Fitting a minibinder to a bacterial immunity protein

How do you grip a surface that is partly oily and partly polar? Its tyrosine rings and aliphatic side chains favor burial, but its acids and exposed backbone need new partners when water is pushed aside. That is the problem facing a 93-residue helical minibinder on a contact-dependent growth inhibition system immunity protein from Nocardiopsaceae.

Target: METPEEKYKNLSYLFNCYLHQDWTIEGENLSEVFDSSQALQNLSGGIQREAETLLAEEYDNQFLDDIFFGQWGAGYEPEADGLDDWQHVLKEIVRYCDRYTEVE

Starting binder: NEDDEEDEELIERLQEILQRLLEFLEEYEEENGDEPFRQVIKIIKYFMNQERTKRFAKEYARRIINALKVFEPPEELEPILEELKELDEEFDQ

Modelled complex:
Amino acid sequence: METPEEKYKNLSYLFNCYLHQDWTIEGENLSEVFDSSQALQNLSGGIQREAETLLAEEYDNQFLDDIFFGQWGAGYEPEADGLDDWQHVLKEIVRYCDRYTEVE
Amino acid sequence: NEDDEEDEELIERLQEILQRLLEFLEEYEEENGDEPFRQVIKIIKYFMNQERTKRFAKEYARRIINALKVFEPPEELEPILEELKELDEEFDQ
């Protein structure tokens, strides 16, 4: 049995430590936050897989709000990148991770 | 006020644990010359400088536990991680 923290450990780390309550000290948007941290870039494969897994669950917006704002303590909001909701944020995270997971 | 006193004790225990963790991580990075824990150190320092409530303290305990699990921490951190996990469970009641 895998706990939510274990199942989404890399994705939750992104929010716990970068997209937190004062996240703008880390960057102006998702792209800058990722570009600013080699540690995040090194974790991009895990972050991407976990974001894809969460998207595949097809949770509604209220459930995702509870995860990101409630459980993972996100200070970041989808509107910071002009996105409509958490599903779009997750798709953007998957897309950003492509930059780093295919580099060898 | 009894609940308030219990919350203050838990927050003080968290501060003590985090101070020890901070000292270890800073020394570890100085000795090893890489910075896998730099963001964790930053978050610990951020928490230590903030006004604290039980909810805020619990959030930071959980953030730090999760962050350390992502990086394979030295075995020397295991006792501190166990203390944090025990404290996190106490915040849950």
């Amino acid at each position: 049995m895998e706990t939510p923290e274990e199942k989404y450990k890399n994705l939750s780390y992104l929010f716990n430590c970068y997209l937190h309550q004062d996240w703008t000290i880390e960057g102006e948007n998702l792209s800058e936050v990722f570009d600013s941290s080699q540690a995040l870039q090194n974790l991009s494969g895990g972050i991407q897989r976990e974001a894809e897994t969460l998207l595949a669950e097809e949770y509604d917006n209220q459930f995702l709000d509870d995860i990101f704002f409630g459980q993972w303590g996100a200070g970041y909001e989808p509107e910071a990148d002009g996105l409509d909701d958490w599903q779009h944020v997750l798709k953007e995270i998957v897309r950003y991770c492509d930059r780093y997971t295919e580099v060898e | 006020n009894e609940d308030d006193e219990e919350d203050e004790e838990l927050i003080e225990r968290l501060q003590e644990i985090l101070q020890r963790l901070l000292e270890f991580l800073e020394e570890y990075e100085e000795e090893n010359g890489d910075e896998p824990f730099r963001q964790v150190i930053k978050i610990i320092k951020y928490f230590m400088n903030q006004e604290r409530t039980k909810r805020f303290a619990k959030e930071y305990a959980r953030r730090i536990i999760n962050a350390l699990k992502v990086f394979e921490p030295p075995e020397e951190l295991e006792p501190i991680l166990e203390e944090l996990k025990e404290l996190d469970e106490e915040f849950d009641q």

Every structure and binding effect here is a computed, presumably reasonable guess, not a measurement. Each design edits the parent sequence, meaning the best binder so far, and only improvements carry forward.

Problem: On binder helix 3, Asn66 grazes target Asn16 and Ala67 rests on target Tyr13. Would swapping the parent sequence for the N66D/A67S design improve our hit?

Solution: No, a predicted setback, with no reliable placement on the target. Added polarity near the tyrosine may be costly, though neither edit is tested alone.

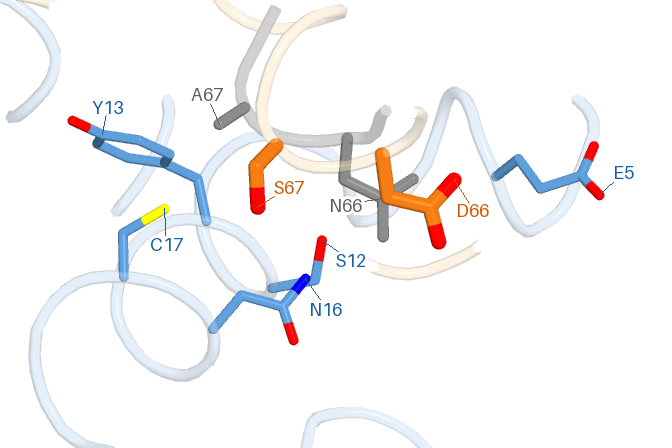
N66D and A67S near target Tyr13 and Asn16, with old side chains gray, new ones orange and target residues blue. Dashes in these pictures mark polar contacts in a single prediction; the discussion ignores those that don't recur across predictions.

Problem: Binder Arg63, on helix 3, lies against target His20. Is the R63T design a stronger binder than its parent?

Solution: No, it is predicted to be about equivalent, so the parent stays. Threonine leans on target Asn16 instead, apparently an even trade.

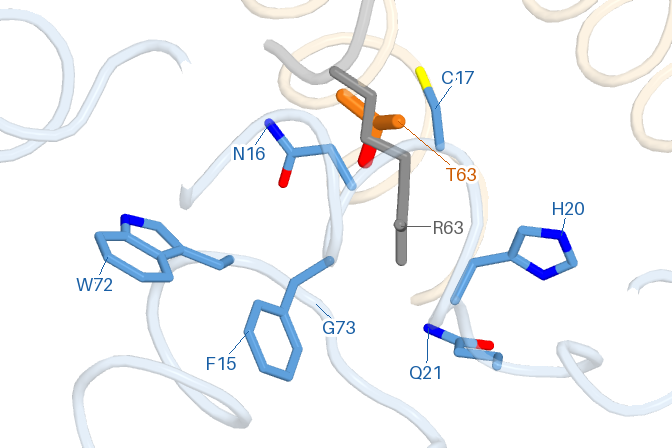
R63T beside target Asn16 and His20.

Problem: Binder Val70, on helix 3, touches target Tyr13 and Leu43. Does V70F gain or lose affinity?

Solution: It gains predicted affinity and is carried forward. Phenylalanine keeps those contacts and reaches target Lys9 and Asn10, while binder Arg63 adds a backbone hydrogen bond to target Asn16. The ring probably covers surface that valine cannot reach.

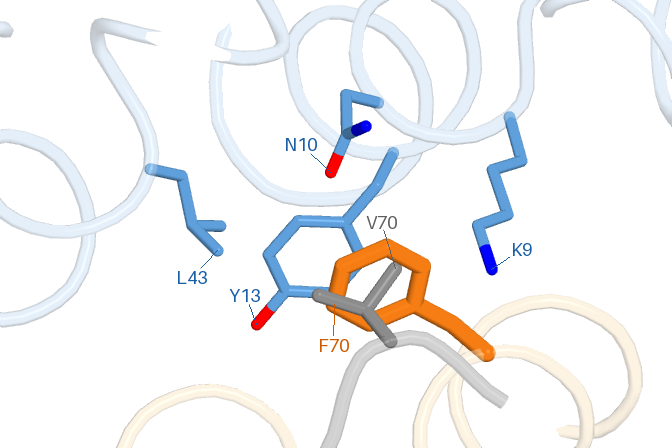
V70F among target Lys9, Asn10, Tyr13 and Leu43.

Problem: Binder Gln39, on helix 2, sits against target Cys17 and Tyr18, hydrogen bonding to the Cys17 backbone and Glu26. On helix 3, Phe56 brushes target Asp22, and Arg63 contacts target Asn16 and His20. Would Q39R/F56L/R63K improve our hit?

Solution: No, a computed setback. The binder docks differently: Arg39 bonds to the target's Asn16 backbone, Leu56 meets target Gln38 and Ala39, and Lys63 takes over glutamine's former partners. This arrangement presumably fits less well.

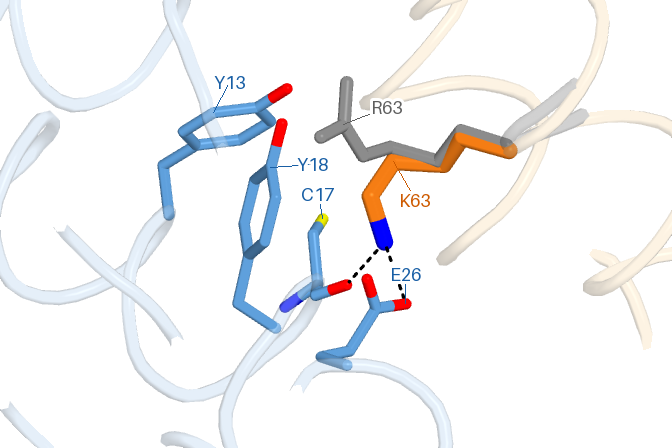
R63K near target Cys17, Tyr18 and Glu26, with the old binder laid onto the new pose.

Problem: Binder Ala67 lightly contacts target Tyr13, while Phe70 and Phe71 press against it. Is A67E/F70M/F71Y a stronger binder than the parent sequence?

Solution: No, it is predicted to be far weaker, with no dependable pose. A charge in alanine's small space could be responsible, as could altering either ring.

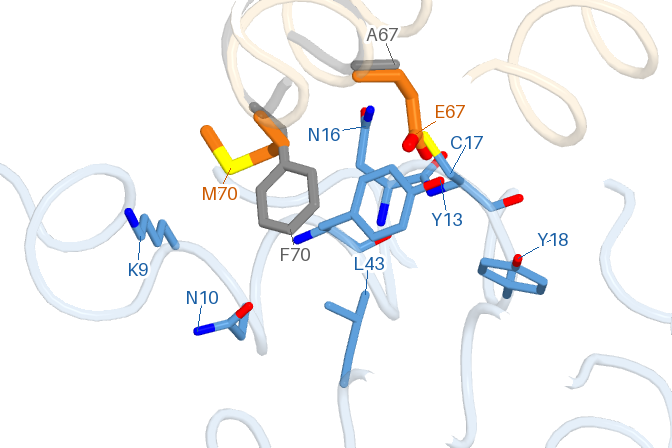
F70M and A67E near target Tyr13, Cys17 and Leu43, laid onto the earlier pose.

Problem: Binder Gln39 links the target's Cys17 backbone to Glu26. Does Q39K gain or lose affinity?

Solution: It loses a great deal of predicted affinity, and its placement becomes uncertain. Lysine complements the acid's charge but probably cannot reproduce the amide's bridging geometry.

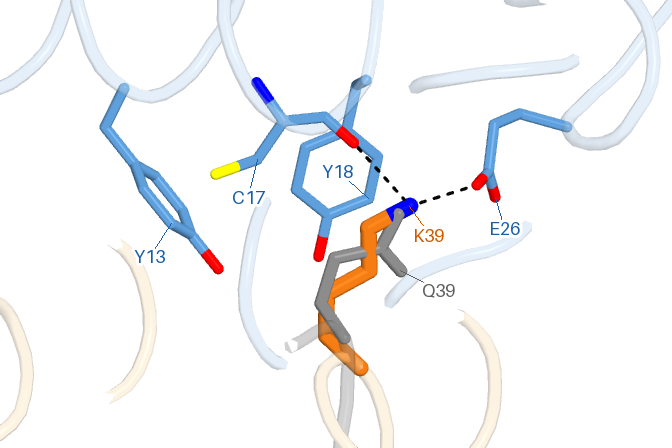
Q39K beside target Cys17, Tyr18 and Glu26.

Problem: On binder helix 2, Lys42 forms a salt bridge with target Glu26, while Tyr46 hydrogen bonds to target Asp22 and covers Ile25 there. Would adopting K42N/Y46N improve our hit?

Solution: No, a modelled setback. Asn42 has no lasting contact, and Asn46 only skims target Ile25. Asparagine seems too short for these gaps.

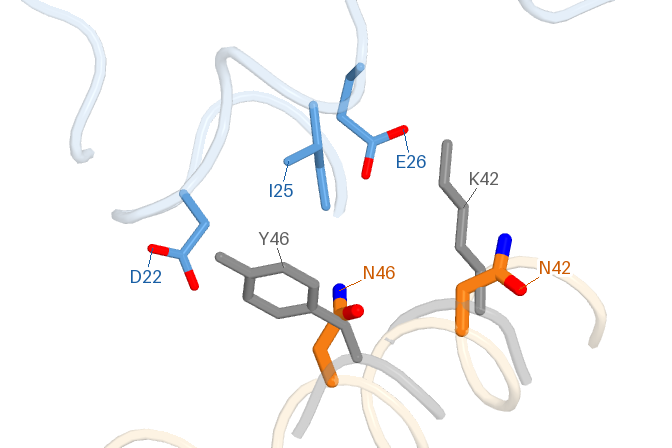
K42N and Y46N opposite target Asp22, Ile25 and Glu26.

Problem: Binder Gln39 bonds to target Cys17 and Glu26, and Ala67 sits lightly against target Tyr13, Asn16 and Cys17. Is Q39M/A67Q stronger than its parent?

Solution: No, it is expected to bind far more weakly, and no clear pose emerges. Methionine cannot donate glutamine's hydrogen bonds, and a larger residue at 67 may crowd the interface.

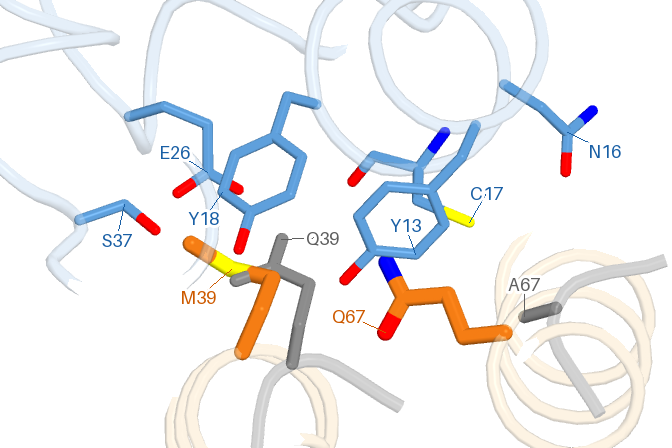
Q39M and A67Q near target Tyr13, Cys17 and Glu26.

Problem: Binder Gln39 holds target Cys17 and Glu26, while Tyr46 lies over target Asp22 and Ile25. Does Q39Y/Y46T gain or lose affinity?

Solution: Predicted affinity falls sharply, leaving no trustworthy placement. Plausibly, tyrosine is too bulky at 39, threonine too short at 46, or both.

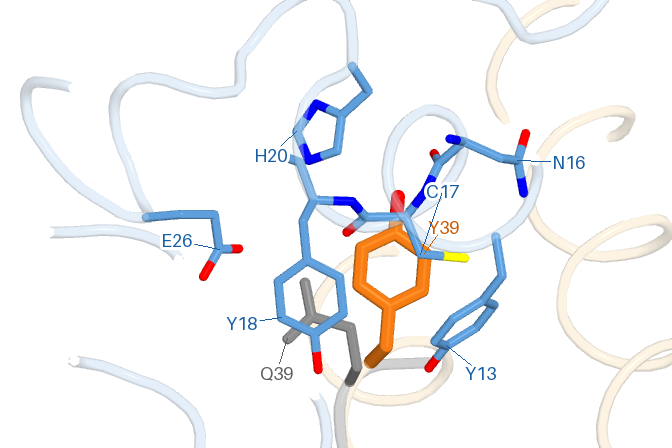
Q39Y near target Cys17, Tyr18 and Glu26, laid onto the earlier pose.

Problem: Binder Lys42 pairs with target Glu26, and Arg63 engages target Asn16 and His20. Would switching to K42R/R63V improve our hit?

Solution: No, a predicted setback. Arg42 keeps the salt bridge and Val63 a backbone hydrogen bond to target Asn16, but both positions lose their packing, which may explain the decline.

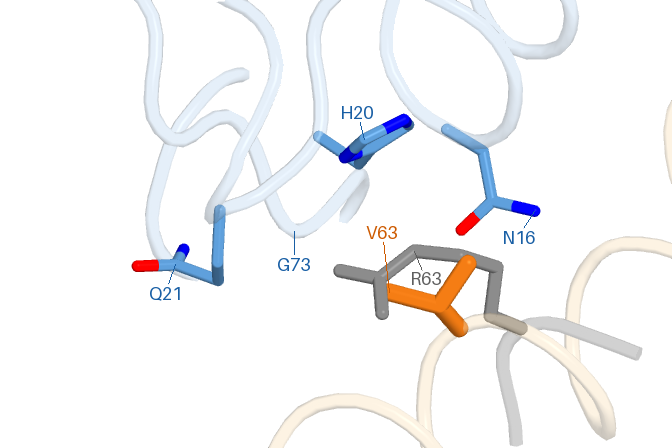
R63V beside target Asn16 and His20.

Problem: Binder Lys42 offsets the charge of target Glu26, while Phe56 hardly reaches target Asp22. Is K42Y/F56N stronger than the parent sequence?

Solution: No, computed binding is far weaker, without a credible pose. Removing the salt bridge is a likely cause, though F56N may contribute.

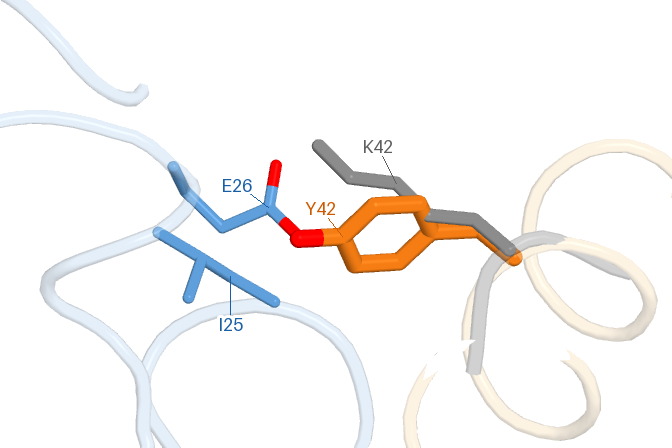
K42Y near target Ile25 and Glu26, laid onto the earlier pose.

Problem: Binder Tyr46 rests on target Asp22 and Ile25, hydrogen bonding to the acid. Does Y46M gain or lose affinity?

Solution: It loses modelled affinity. Methionine touches both residues but lacks the hydrogen bond, suggesting that greasy contact cannot replace tyrosine's ring and hydroxyl.

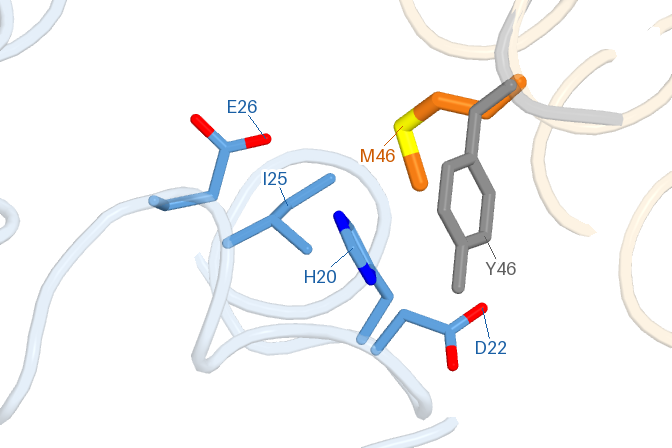
Y46M beside target Asp22 and Ile25.

Problem: Along binder helix 3, Phe56 grazes target Asp22, Arg63 meets target Asn16 and His20, and Phe71 touches target Tyr13. Would F56E/R63N/F71L improve our hit?

Solution: Yes, a predicted improvement, and all three edits carry forward. Glu56 nestles against target Gln21 with a backbone hydrogen bond, Asn63 bonds to target Asn16, and Leu71 still covers target Tyr13. Elsewhere, binder Ile43 shifts from target Cys17 to His20, while target Asp22 gains a salt bridge from binder Arg52 and packing from Tyr60. A closer fit to this target loop may be the benefit, but no single edit can claim it.

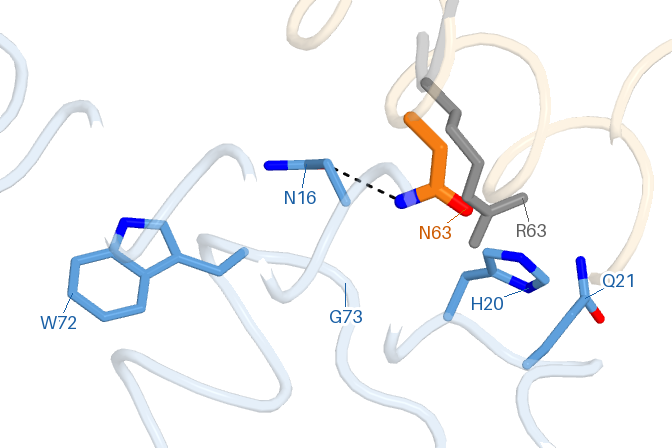
R63N near target Asn16, His20 and Gln21.

Problem: On binder helix 3, Tyr60 touches target Gln21 and hydrogen bonds to Asp22, while Asn66 bonds to target Asn16. Is Y60R/N66V stronger than its parent?

Solution: Yes, it is predicted to be stronger and becomes the parent sequence. Arg60 hydrogen bonds to target His20 and forms a salt bridge with Asp22. Val66 keeps the packing against target Asn16, whose backbone gains a bond from binder Asn63. Positive charge probably suits the acidic loop, although the edits are not separated.

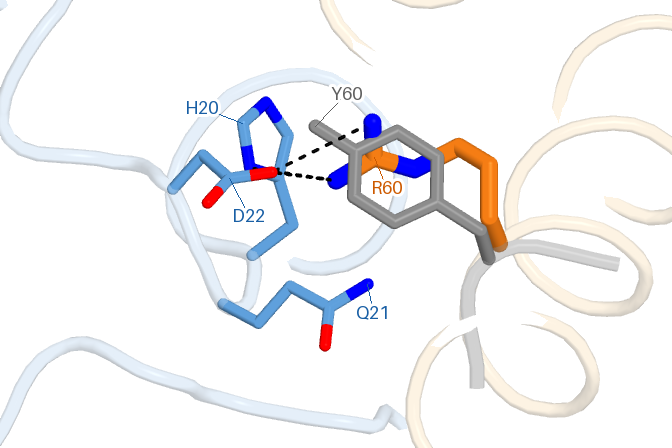
Y60R beside target His20, Gln21 and Asp22.

Problem: Binder Pro36, in a loop, has no persistent target contact, Gln39 bridges target Cys17 and Glu26, and Glu59, on helix 3, brushes target Gln21. Does P36F/Q39K/E59R gain or lose affinity?

Solution: It loses heavily in predicted affinity, and the docking is unresolved. Q39K is the natural suspect, having hurt alone, but the other edits could matter.

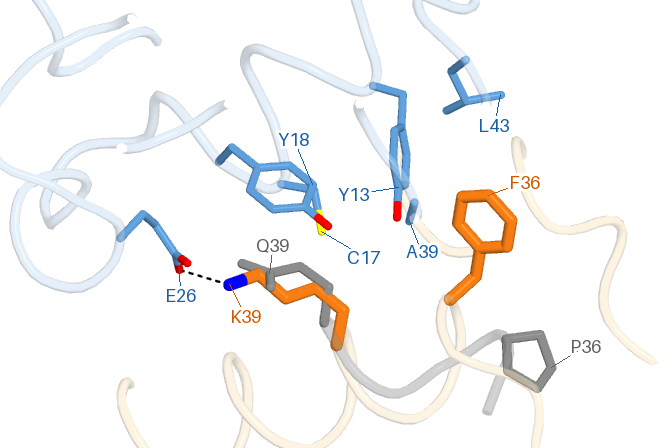
Q39K and P36F near target Tyr18, Glu26 and Leu43.

Problem: Binder Tyr46 now lies against target Asp22 and Ile25 without a hydrogen bond. Would Y46R improve our hit?

Solution: No, a computed setback. Arg46 touches only target Ile25, binder Arg60 loses its bond to target His20, and binder Ile43 regains target Cys17. Tyrosine's shape thus seems useful in itself.

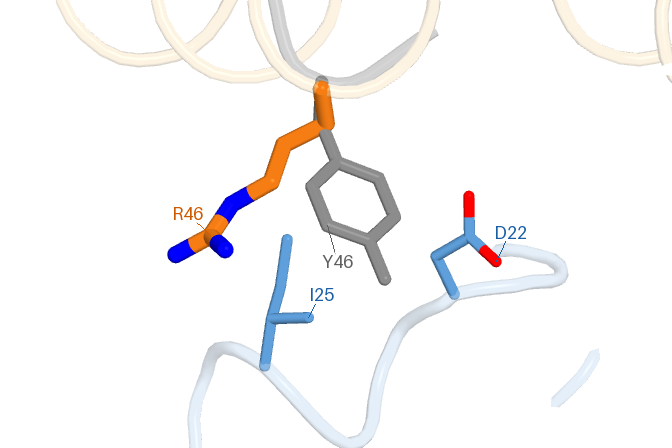
Y46R opposite target Asp22 and Ile25.

Problem: Binder Gln39 bonds to target Cys17 and Glu26, while Phe70 spans target Lys9, Asn10, Tyr13 and Leu43. Is Q39K/F70H stronger than the parent sequence?

Solution: No, it is predicted to be far weaker. Lys39 forms a salt bridge with target Glu26 but releases Cys17. His70 hydrogen bonds to target Asn10 but packs only against Tyr13 and Leu43. The new polar contacts apparently cannot repay the losses.

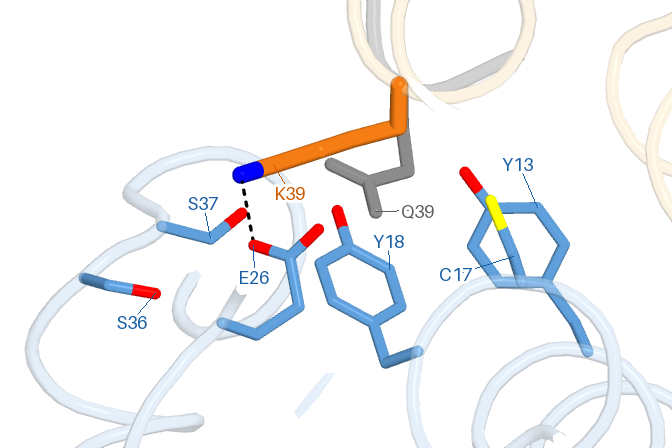
Q39K near target Cys17, Tyr18 and Glu26.

Problem: Binder Phe70 covers the patch around target Tyr13, while Asp88, on helix 4, has no regular target partner. Does F70H/D88R gain or lose affinity?

Solution: It loses predicted affinity. His70 trades packing against target Asn10 for a hydrogen bond, and Arg88 stays unengaged. The smaller, more polar ring is the likelier cause, though it is not isolated.

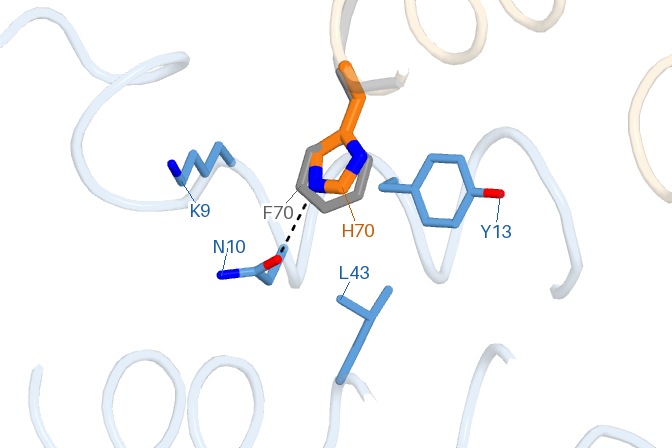
F70H among target Lys9, Asn10, Tyr13 and Leu43.

Problem: Binder Gln39 still joins the target's Cys17 backbone and Glu26. Would Q39K alone improve this parent sequence?

Solution: No, a modelled setback. Lys39 pairs with target Glu26 and touches Tyr18, and binder Ile43 regains target Cys17, but the bonds to the target backbone at Cys17 and Asn16 disappear. These seem worth more than the added salt bridge.

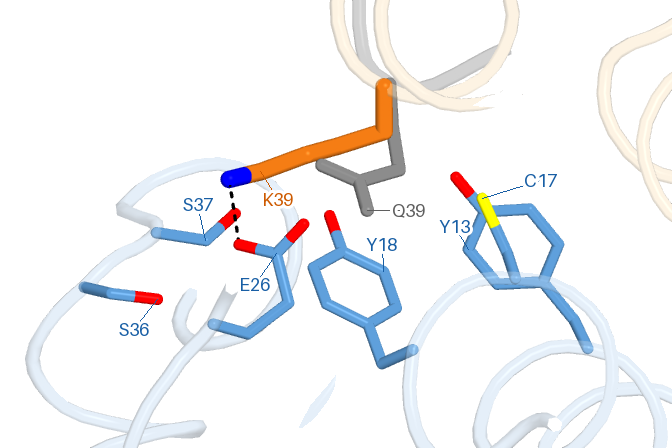
Q39K with target Cys17, Tyr18 and Glu26.

The best design combines F56E, Y60R, R63N, N66V, V70F and F71L. It is predicted to bind far better than the start, with a confidently modelled interface.

Final binder: NEDDEEDEELIERLQEILQRLLEFLEEYEEENGDEPFRQVIKIIKYFMNQERTKREAKERARNIIVALKFLEPPEELEPILEELKELDEEFDQ

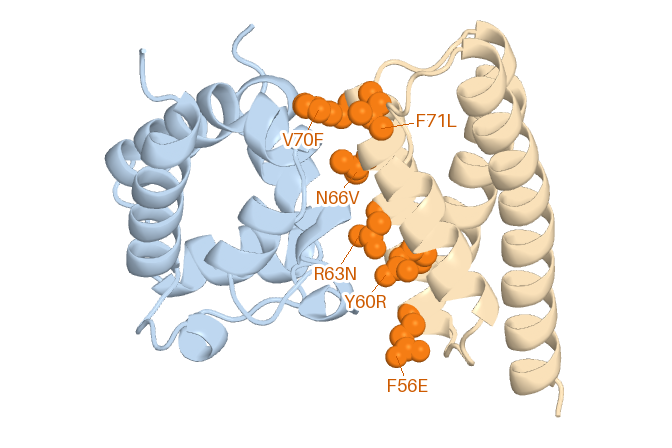
The final complex, with the target pale blue, the binder pale orange and changed side chains as orange spheres.

On binder helix 2, the predictions favor glutamine at 39 to bridge the target's Cys17 backbone and Glu26, lysine at 42 to pair with that acid, and tyrosine at 46 over target Asp22 and Ile25. Around target Tyr13, they favor a large nonpolar ring at binder position 70, probably alongside a small residue at 67 and a hydrophobic one at 71.

Support for the rest comes from combined edits: binder Arg52 and Arg60 pair with target Asp22, binder Glu56 meets target Gln21, and binder Asn63 and Val66 hold target Asn16. The predictions discourage replacing binder Gln39 or Tyr46, even with a positive charge near an acid, giving up the salt bridge at 42, or adding polarity at 67 and 70.